The target is a DNA-binding transcriptional regulator of the ArsR family, from the Terrabacteria group: MHRHPLSFPPNPADLAHVSGLFQALADPTRLTLLLALQDGEHAVGELTGLLDQPQSTVSRHLGVLRHAGLVIPRRNGPRVQYRLADSHLVGLLTQAFSHAQHHRLGLPGHSAHNQNADTANTGEAS

The starting design is a 70-residue minibinder: DPLLDDILFFVLEYENPDELAEDFAEYFPLSPEEVEELFEELIESVKEKDEELADKLEEAKEAILEYYQQ

Modelled complex:
Amino acid sequence: MHRHPLSFPPNPADLAHVSGLFQALADPTRLTLLLALQDGEHAVGELTGLLDQPQSTVSRHLGVLRHAGLVIPRRNGPRVQYRLADSHLVGLLTQAFSHAQHHRLGLPGHSAHNQNADTANTGEAS
Amino acid sequence: DPLLDDILFFVLEYENPDELAEDFAEYFPLSPEEVEELFEELIESVKEKDEELADKLEEAKEAILEYYQQ
Repeated sequence: MHRHPLSFPPNPADLAHVSGLFQALADPTRLTLLLALQDGEHAVGELTGLLDQPQSTVSRHLGVLRHAGLVIPRRNGPRVQYRLADSHLVGLLTQAFSHAQHHRLGLPGHSAHNQNADTANTGEAS
Repeated sequence: DPLLDDILFFVLEYENPDELAEDFAEYFPLSPEEVEELFEELIESVKEKDEELADKLEEAKEAILEYYQQ
């Protein structure tokens, strides 16, 4: 794993691209669509069933994701299937959902390191 | 062309063109004249390669234009 800081100031084109990426991700339905696509291509009808959403809603959100470069359509005759654009997106989503899970489950609800005088949280001997 | 691609994929995503007309009219802020022009450009670009797609696009165009009359 390589752990050096990102460049500062950022390249302006990269910054604009990343901003658009996060704008496209900022919707629960679009996040759910991306998760549904983790395991492969799906037709829109399959996605409407997986999300339990109307086709017009799914189609609209797929358009946003397509414009952001997050999904790629593949035409097969009069039909189309969608897939994730690249594997880096899966990594990003994994980190975001792991962070959310830590909040929901209280891991690490109080940092073990944050047990100095301010919190005095040496309560139960464990 | 980004707009033509958007229209194409919107039509491909609907199995039945009758179901798409209202949704199309709400999604794309296009006049009936613009719909006519854009669909004819799409149809012309595909009709010698994929007659089935050209037929689907024609049906979608007609359904959308009919919706505008209502």

All structures and binding outcomes described here come from computation, and none has been measured.

The site spans a helical surface of the target, including Gln55, Ser59, Arg66 and His67, and neighbouring strands and a loop running from Pro73 to Tyr82. The binder's first helix presents Asp6, Phe9, Leu12 and Glu13 to it. Its second helix reaches target Ser56 and Arg60, while its fourth meets target Arg75 and Pro78. Each mutant carries swaps in the binder and is compared with its parent, the best design so far, called the incumbent.

## Mutant 1

L12D + Y27W is predicted to be deleterious. In the incumbent, Leu12 rests against target Arg75, Pro78 and Val80, and Tyr27 against target Arg60. The mutant cannot be placed reliably. A carboxylate probably suits leucine's largely nonpolar surroundings poorly, though the tryptophan may also contribute.

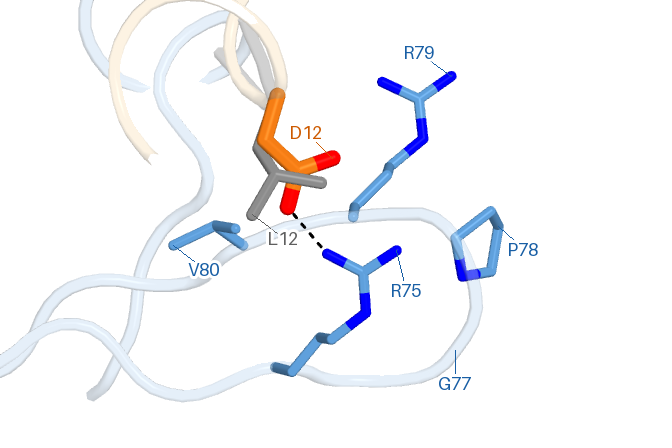
L12D beside target Arg75, Pro78 and Val80, with the old side chain gray, the new one orange and target residues blue. In every panel, a dashed line is a polar contact in that particular model; the text counts only contacts that most of the models share.

## Mutant 2

Y14D + E52L is also predicted to be deleterious. Loop residue Tyr14 originally touches target Gln55, and Glu52, in the fourth helix, touches target Pro78. Losing the aromatic surface may matter, but the new geometry is too uncertain to say.

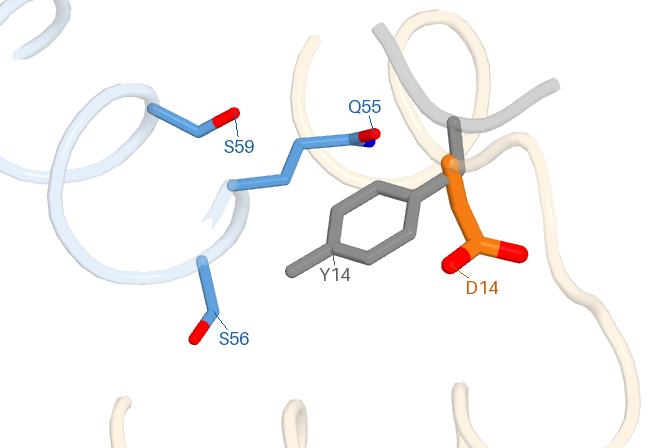
Y14D near target Gln55, Ser56 and Ser59.

## Mutant 3

For D6P + E13F, the predicted effect is strongly deleterious. Both original acids form salt bridges with target Arg66, and Glu13 hydrogen-bonds to target Ser59 and Tyr82. No dependable complex emerges. Neither new side chain can supply these polar interactions, and proline may distort the first helix.

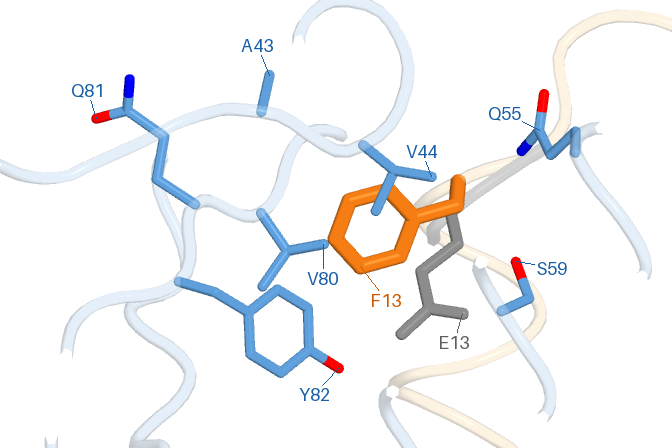
E13F laid onto the incumbent's pose, among target Val44, Ser59 and Tyr82.

## Mutant 4

D6Q + K56F is predicted to be strongly deleterious, and its binding mode is unresolved. Glutamine lacks the charge that pairs Asp6 with target Arg66, while phenylalanine cannot reproduce the hydrogen bond from Lys56 to the target's Pro78 backbone. Either loss could be responsible.

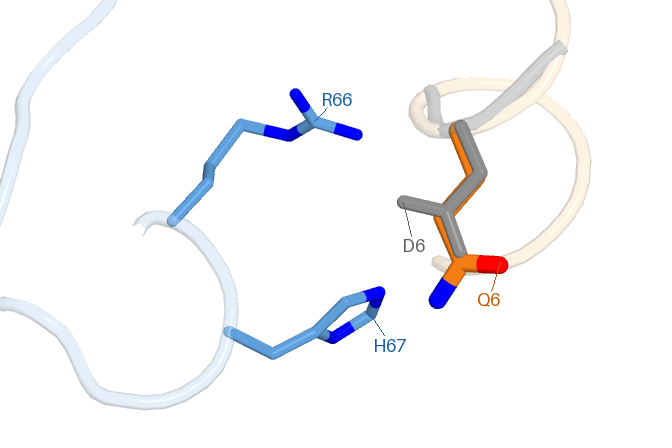
D6Q overlaid on the incumbent's pose, beside target Arg66 and His67.

## Mutant 5

Y27V + E52I is predicted to be strongly beneficial and becomes the incumbent. Val27 gives up tyrosine's contact with target Arg60 and only grazes target Ser56. Ile52 keeps the contact with target Pro78, whose nonpolar ring plausibly prefers a hydrocarbon neighbour. Elsewhere, binder Asp5 and Glu15 gain salt bridges to target Arg66 and Arg79, respectively. Neither swap can be credited alone.

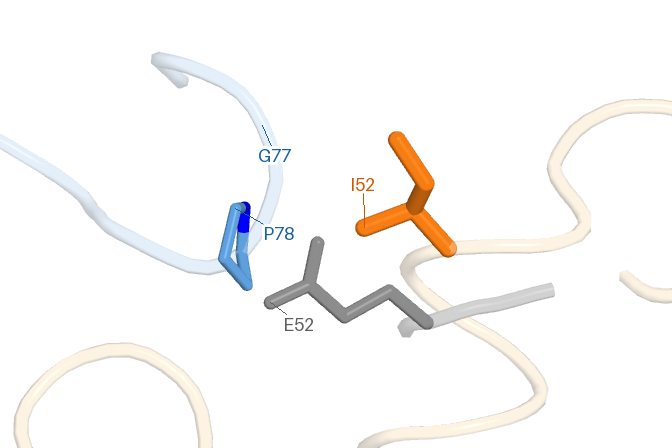
E52I next to target Gly77 and Pro78.

## Mutant 6

Against the new incumbent, F9Y + E13D is predicted to be deleterious. Tyr9 keeps phenylalanine's contacts with target Arg66, Pro73 and Val80, and Asp13 keeps the hydrogen bonds to target Gln55, Ser59 and Tyr82. These unchanged partners do not explain the decline.

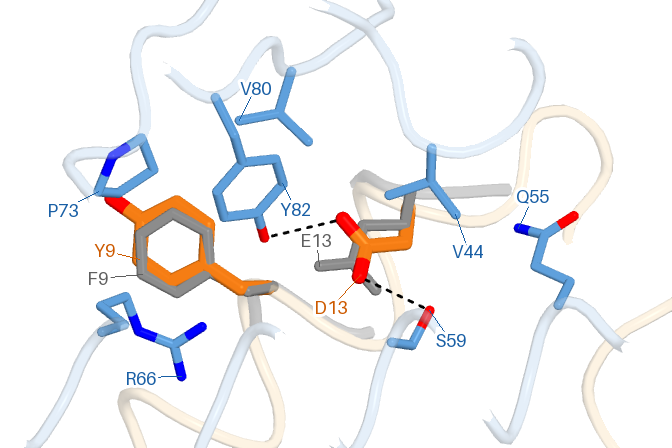
F9Y + E13D with target Ser59, Arg66, Pro73 and Tyr82.

## Mutant 7

E13D + K49E is predicted to be strongly deleterious. Asp13 retains its partners, and loop position 49 has no stable target contact in either form. However, binder Asp5 loses its bridge to target Arg66, while Leu53 and Lys56 lose their packing against target Arg75 and Pro78. The shorter acid may shift the binder as it reaches for the same partners.

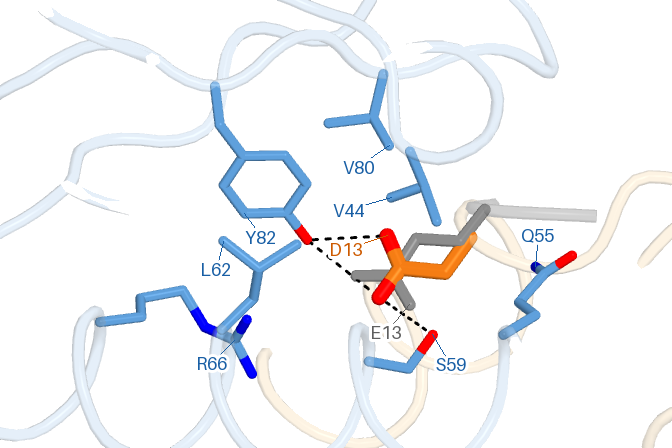
E13D among target Val44, Gln55, Ser59 and Tyr82.

## Mutant 8

The prediction for P2R + F9Y is deleterious. Near the binder's N-terminus, Arg2 hydrogen-bonds to target His67, which proline only brushed. Tyr9 keeps the same neighbours, but binder Leu12 and Ile52 part from target Pro78, and Leu53 from target Arg75. Those losses may outweigh the added bond.

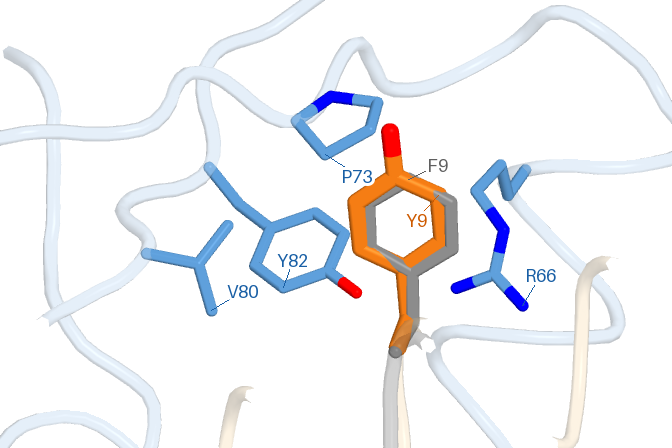
F9Y against target Arg66, Pro73, Val80 and Tyr82.

## Mutant 9

L53Q + K56Y, both in the fourth helix, is predicted to be strongly deleterious. Gln53 stays against target Arg75, adding hydrogen bonds to it and to the target's Gly77 backbone. Tyr56, however, loses lysine's hold on target Pro78. Binder Leu12 also leaves that proline, and Asp50 loses its bridge to target Arg75. The new bonds apparently fail to compensate.

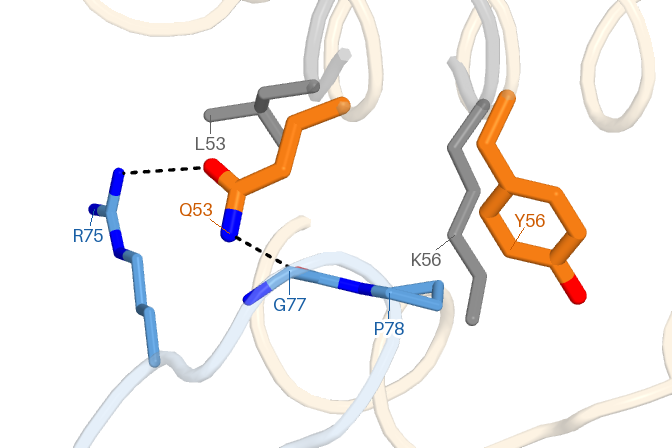
L53Q + K56Y beside target Arg75, Gly77 and Pro78.

## Mutant 10

With L12I + Y14R, the predicted result is strongly deleterious, and no trustworthy pose is found. Isoleucine branches closer to the backbone than leucine and may fit poorly against target Arg75, Pro78 and Val80. Arg14 replaces the ring beside target Gln55 and adds positive charge near an arginine-rich site.

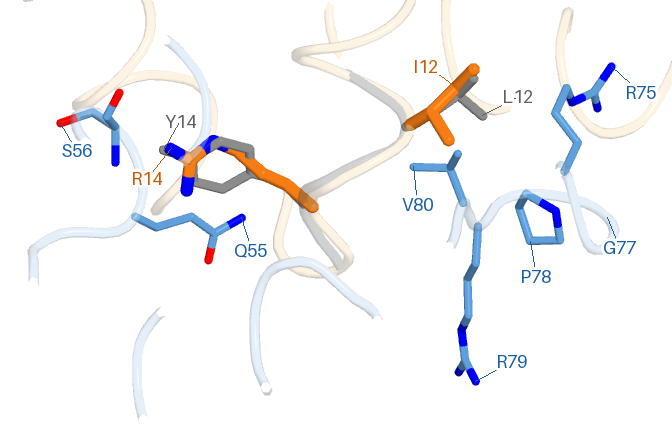
L12I + Y14R laid onto the incumbent's pose, with target Gln55, Arg75, Pro78 and Val80.

## Mutant 11

L12S + L53W is predicted to be strongly deleterious. Both leucines lie against target Arg75 in the incumbent, whereas the mutant's placement is uncertain. Serine probably offers too little nonpolar surface, and tryptophan may crowd the same region.

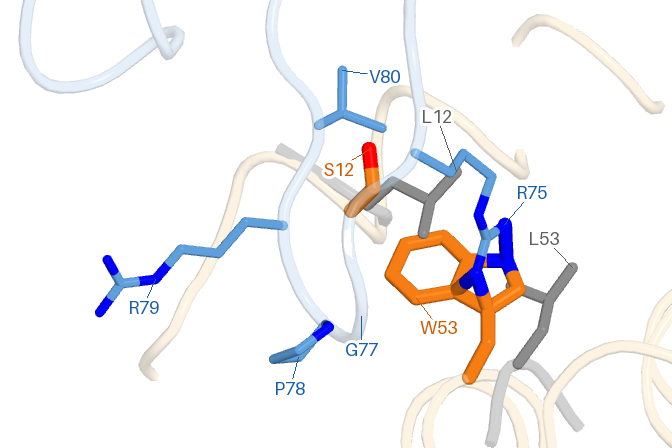
L12S + L53W around target Arg75, Pro78 and Val80.

## Mutant 12

D5E + E19K is predicted to be beneficial, and both swaps are carried forward. Asp5 bridged to target Arg66 and touched target His67, but Glu5 only skims them. Position 19, in the second helix, makes no lasting target contact before or after. The contacts do not account for the gain; glutamate's greater helix propensity is one possibility.

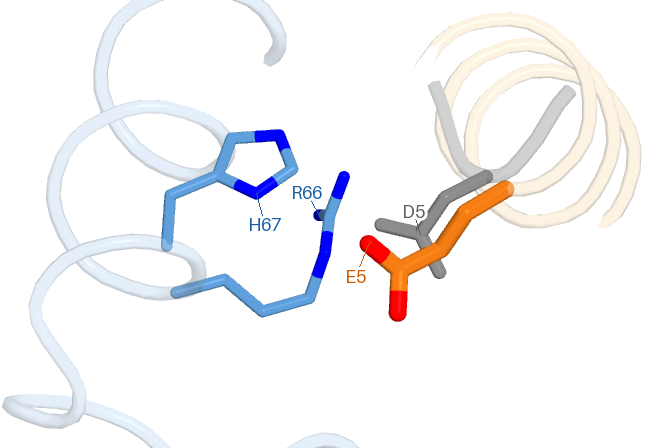
D5E beside target Arg66 and His67.

## Mutant 13

On this incumbent, P2R + F9Y is again predicted to be deleterious. Arg2 gains contact with target His67 and Tyr9 keeps its neighbours, but binder Glu13 no longer nestles against target Ser59. Every mutant containing F9Y has fallen behind, suggesting an unwelcome hydroxyl, although the swap is never isolated.

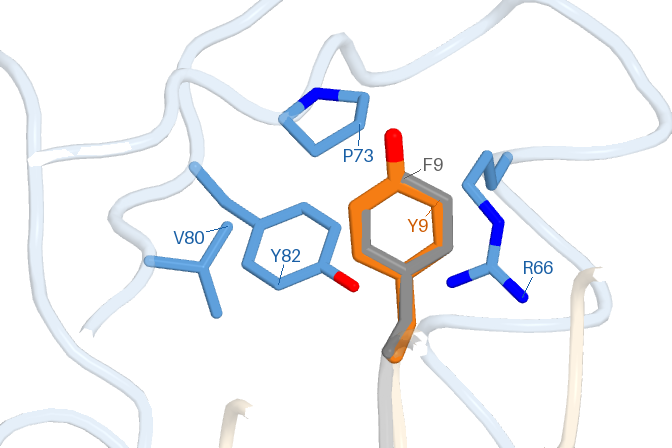
F9Y with target Arg66, Pro73, Val80 and Tyr82.

## Mutant 14

E13D + L53A is predicted to be strongly deleterious. Asp13 keeps its hydrogen bonds but loses packing against target Ser59 and Tyr82. Ala53 scarcely reaches target Arg75, and binder Leu12 leaves target Pro78. Shortening both side chains probably loosens the interface, despite new contacts from binder Glu5 and Phe10 to target Arg66 and Ser56.

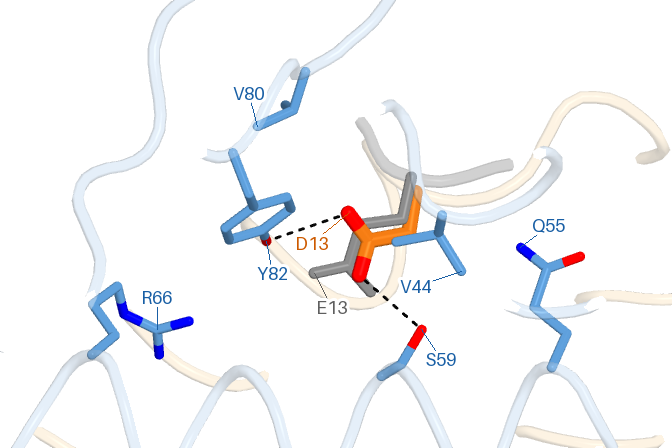
E13D facing target Val44, Ser59 and Tyr82.

## Mutant 15

A deleterious effect is predicted for E51P + L53V. Position 51 has no steady partner either way, though proline could alter the fourth helix. The smaller Val53 loses target Arg75 and only grazes target Gly77 and Pro78. Gains elsewhere, including binder Phe9 reaching that arginine, appear insufficient.

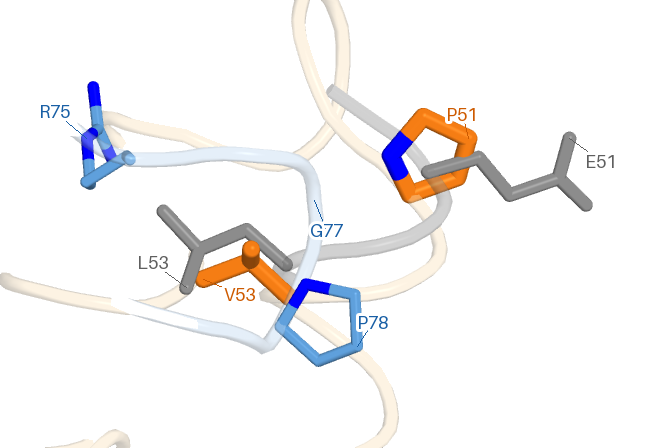
E51P + L53V with target Arg75, Gly77 and Pro78.

## Mutant 16

E13D + D50S is predicted to be strongly deleterious. Asp13 preserves its hydrogen bonds but no longer lies snugly against target Tyr82. Loop residue Ser50 cannot form aspartate's salt bridge to target Arg75, and binder Leu53 loses that arginine too. Releasing it plausibly compounds the cost of the shorter acid.

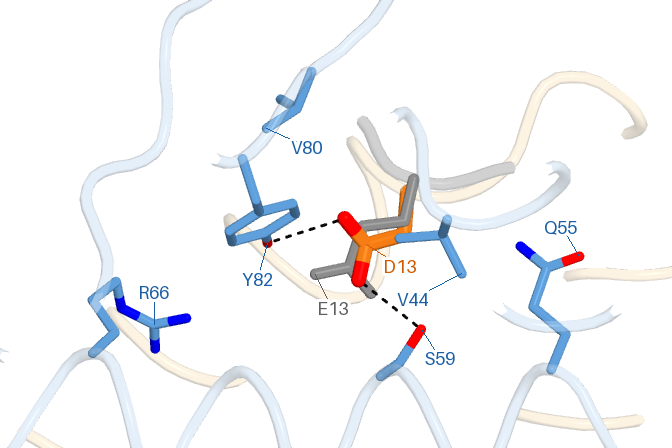
E13D near target Val44, Gln55, Ser59 and Tyr82.

## Mutant 17

For E5Y + I52L, the prediction is deleterious. Tyr5 loses glutamate's faint contact with target Arg66 and His67, and Leu52 does not maintain isoleucine's fit against target Gly77 and Pro78. Shape may therefore matter at position 52, beyond hydrophobicity.

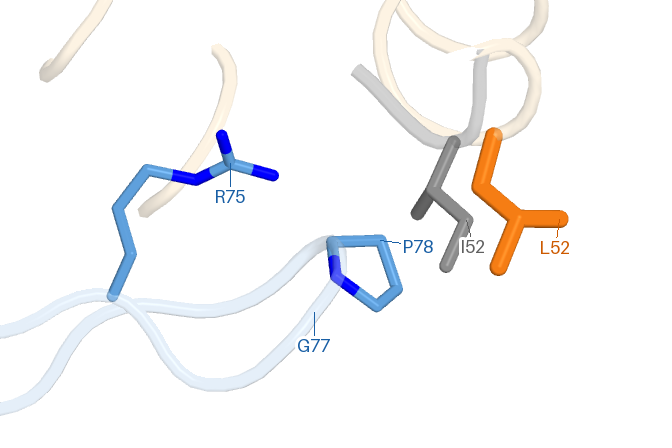
I52L with target Arg75, Gly77 and Pro78.

## Mutant 18

E5K + L12Y is predicted to be strongly deleterious, with no reliable arrangement of the complex. Lys5 may be repelled by target Arg66, and tyrosine may be too bulky for leucine's place against target Arg75, Pro78 and Val80.

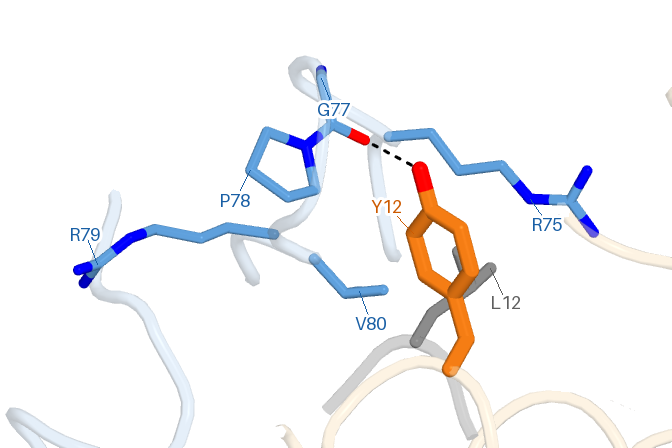
L12Y beside target Arg75, Pro78 and Val80.

## Mutant 19

L12Q + V27H is likewise predicted to be strongly deleterious, and its contacts cannot be assigned. Val27 only brushes target Ser56, so a polar amide replacing Leu12 beside target Pro78 and Val80 seems the likelier cause, although histidine may contribute.

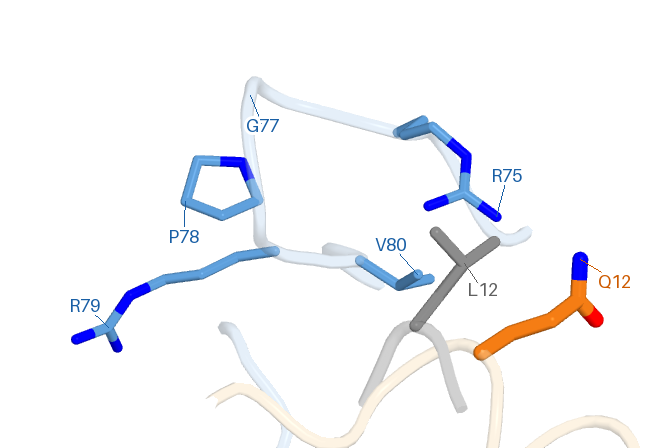
L12Q near target Arg75, Pro78 and Val80.

## The resulting design

Mutant 12 is the best design overall. It carries D5E + E19K + Y27V + E52I, a combination predicted to be strongly beneficial relative to the start, and its interface is modelled with confidence.

Its sequence is: DPLLEDILFFVLEYENPDKLAEDFAEVFPLSPEEVEELFEELIESVKEKDEILADKLEEAKEAILEYYQQ

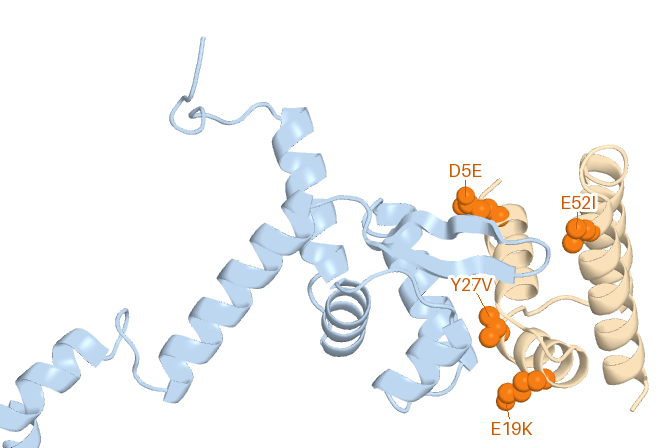
The final complex, with the target pale blue, the binder pale orange and side chains that differ from the start as orange spheres.

## What the target wants

The predictions favor a first helix with Asp6 pairing with target Arg66, Phe9 against target Pro73 and Val80, Leu12 against target Arg75, Pro78 and Val80, and the full length of Glu13 reaching target Ser59 and Tyr82. Aromatic Tyr14 follows, beside target Gln55.

Around the target's strands and loop, they favor acids at binder positions 15 and 50 for target Arg79 and Arg75, nonpolar Ile52 and Leu53, and Lys56 bonding to the target's Pro78 backbone. A small valine is accommodated at binder position 27.

They disfavor replacing Leu12, shortening Glu13 or Leu53, adding a hydroxyl to Phe9, removing the charge of Asp6 or Asp50, and making position 56 aromatic. Because the swaps come in pairs, these preferences are inferences. In these models, extra hydrogen bonds do not make up for lost packing around target Arg75 and Pro78.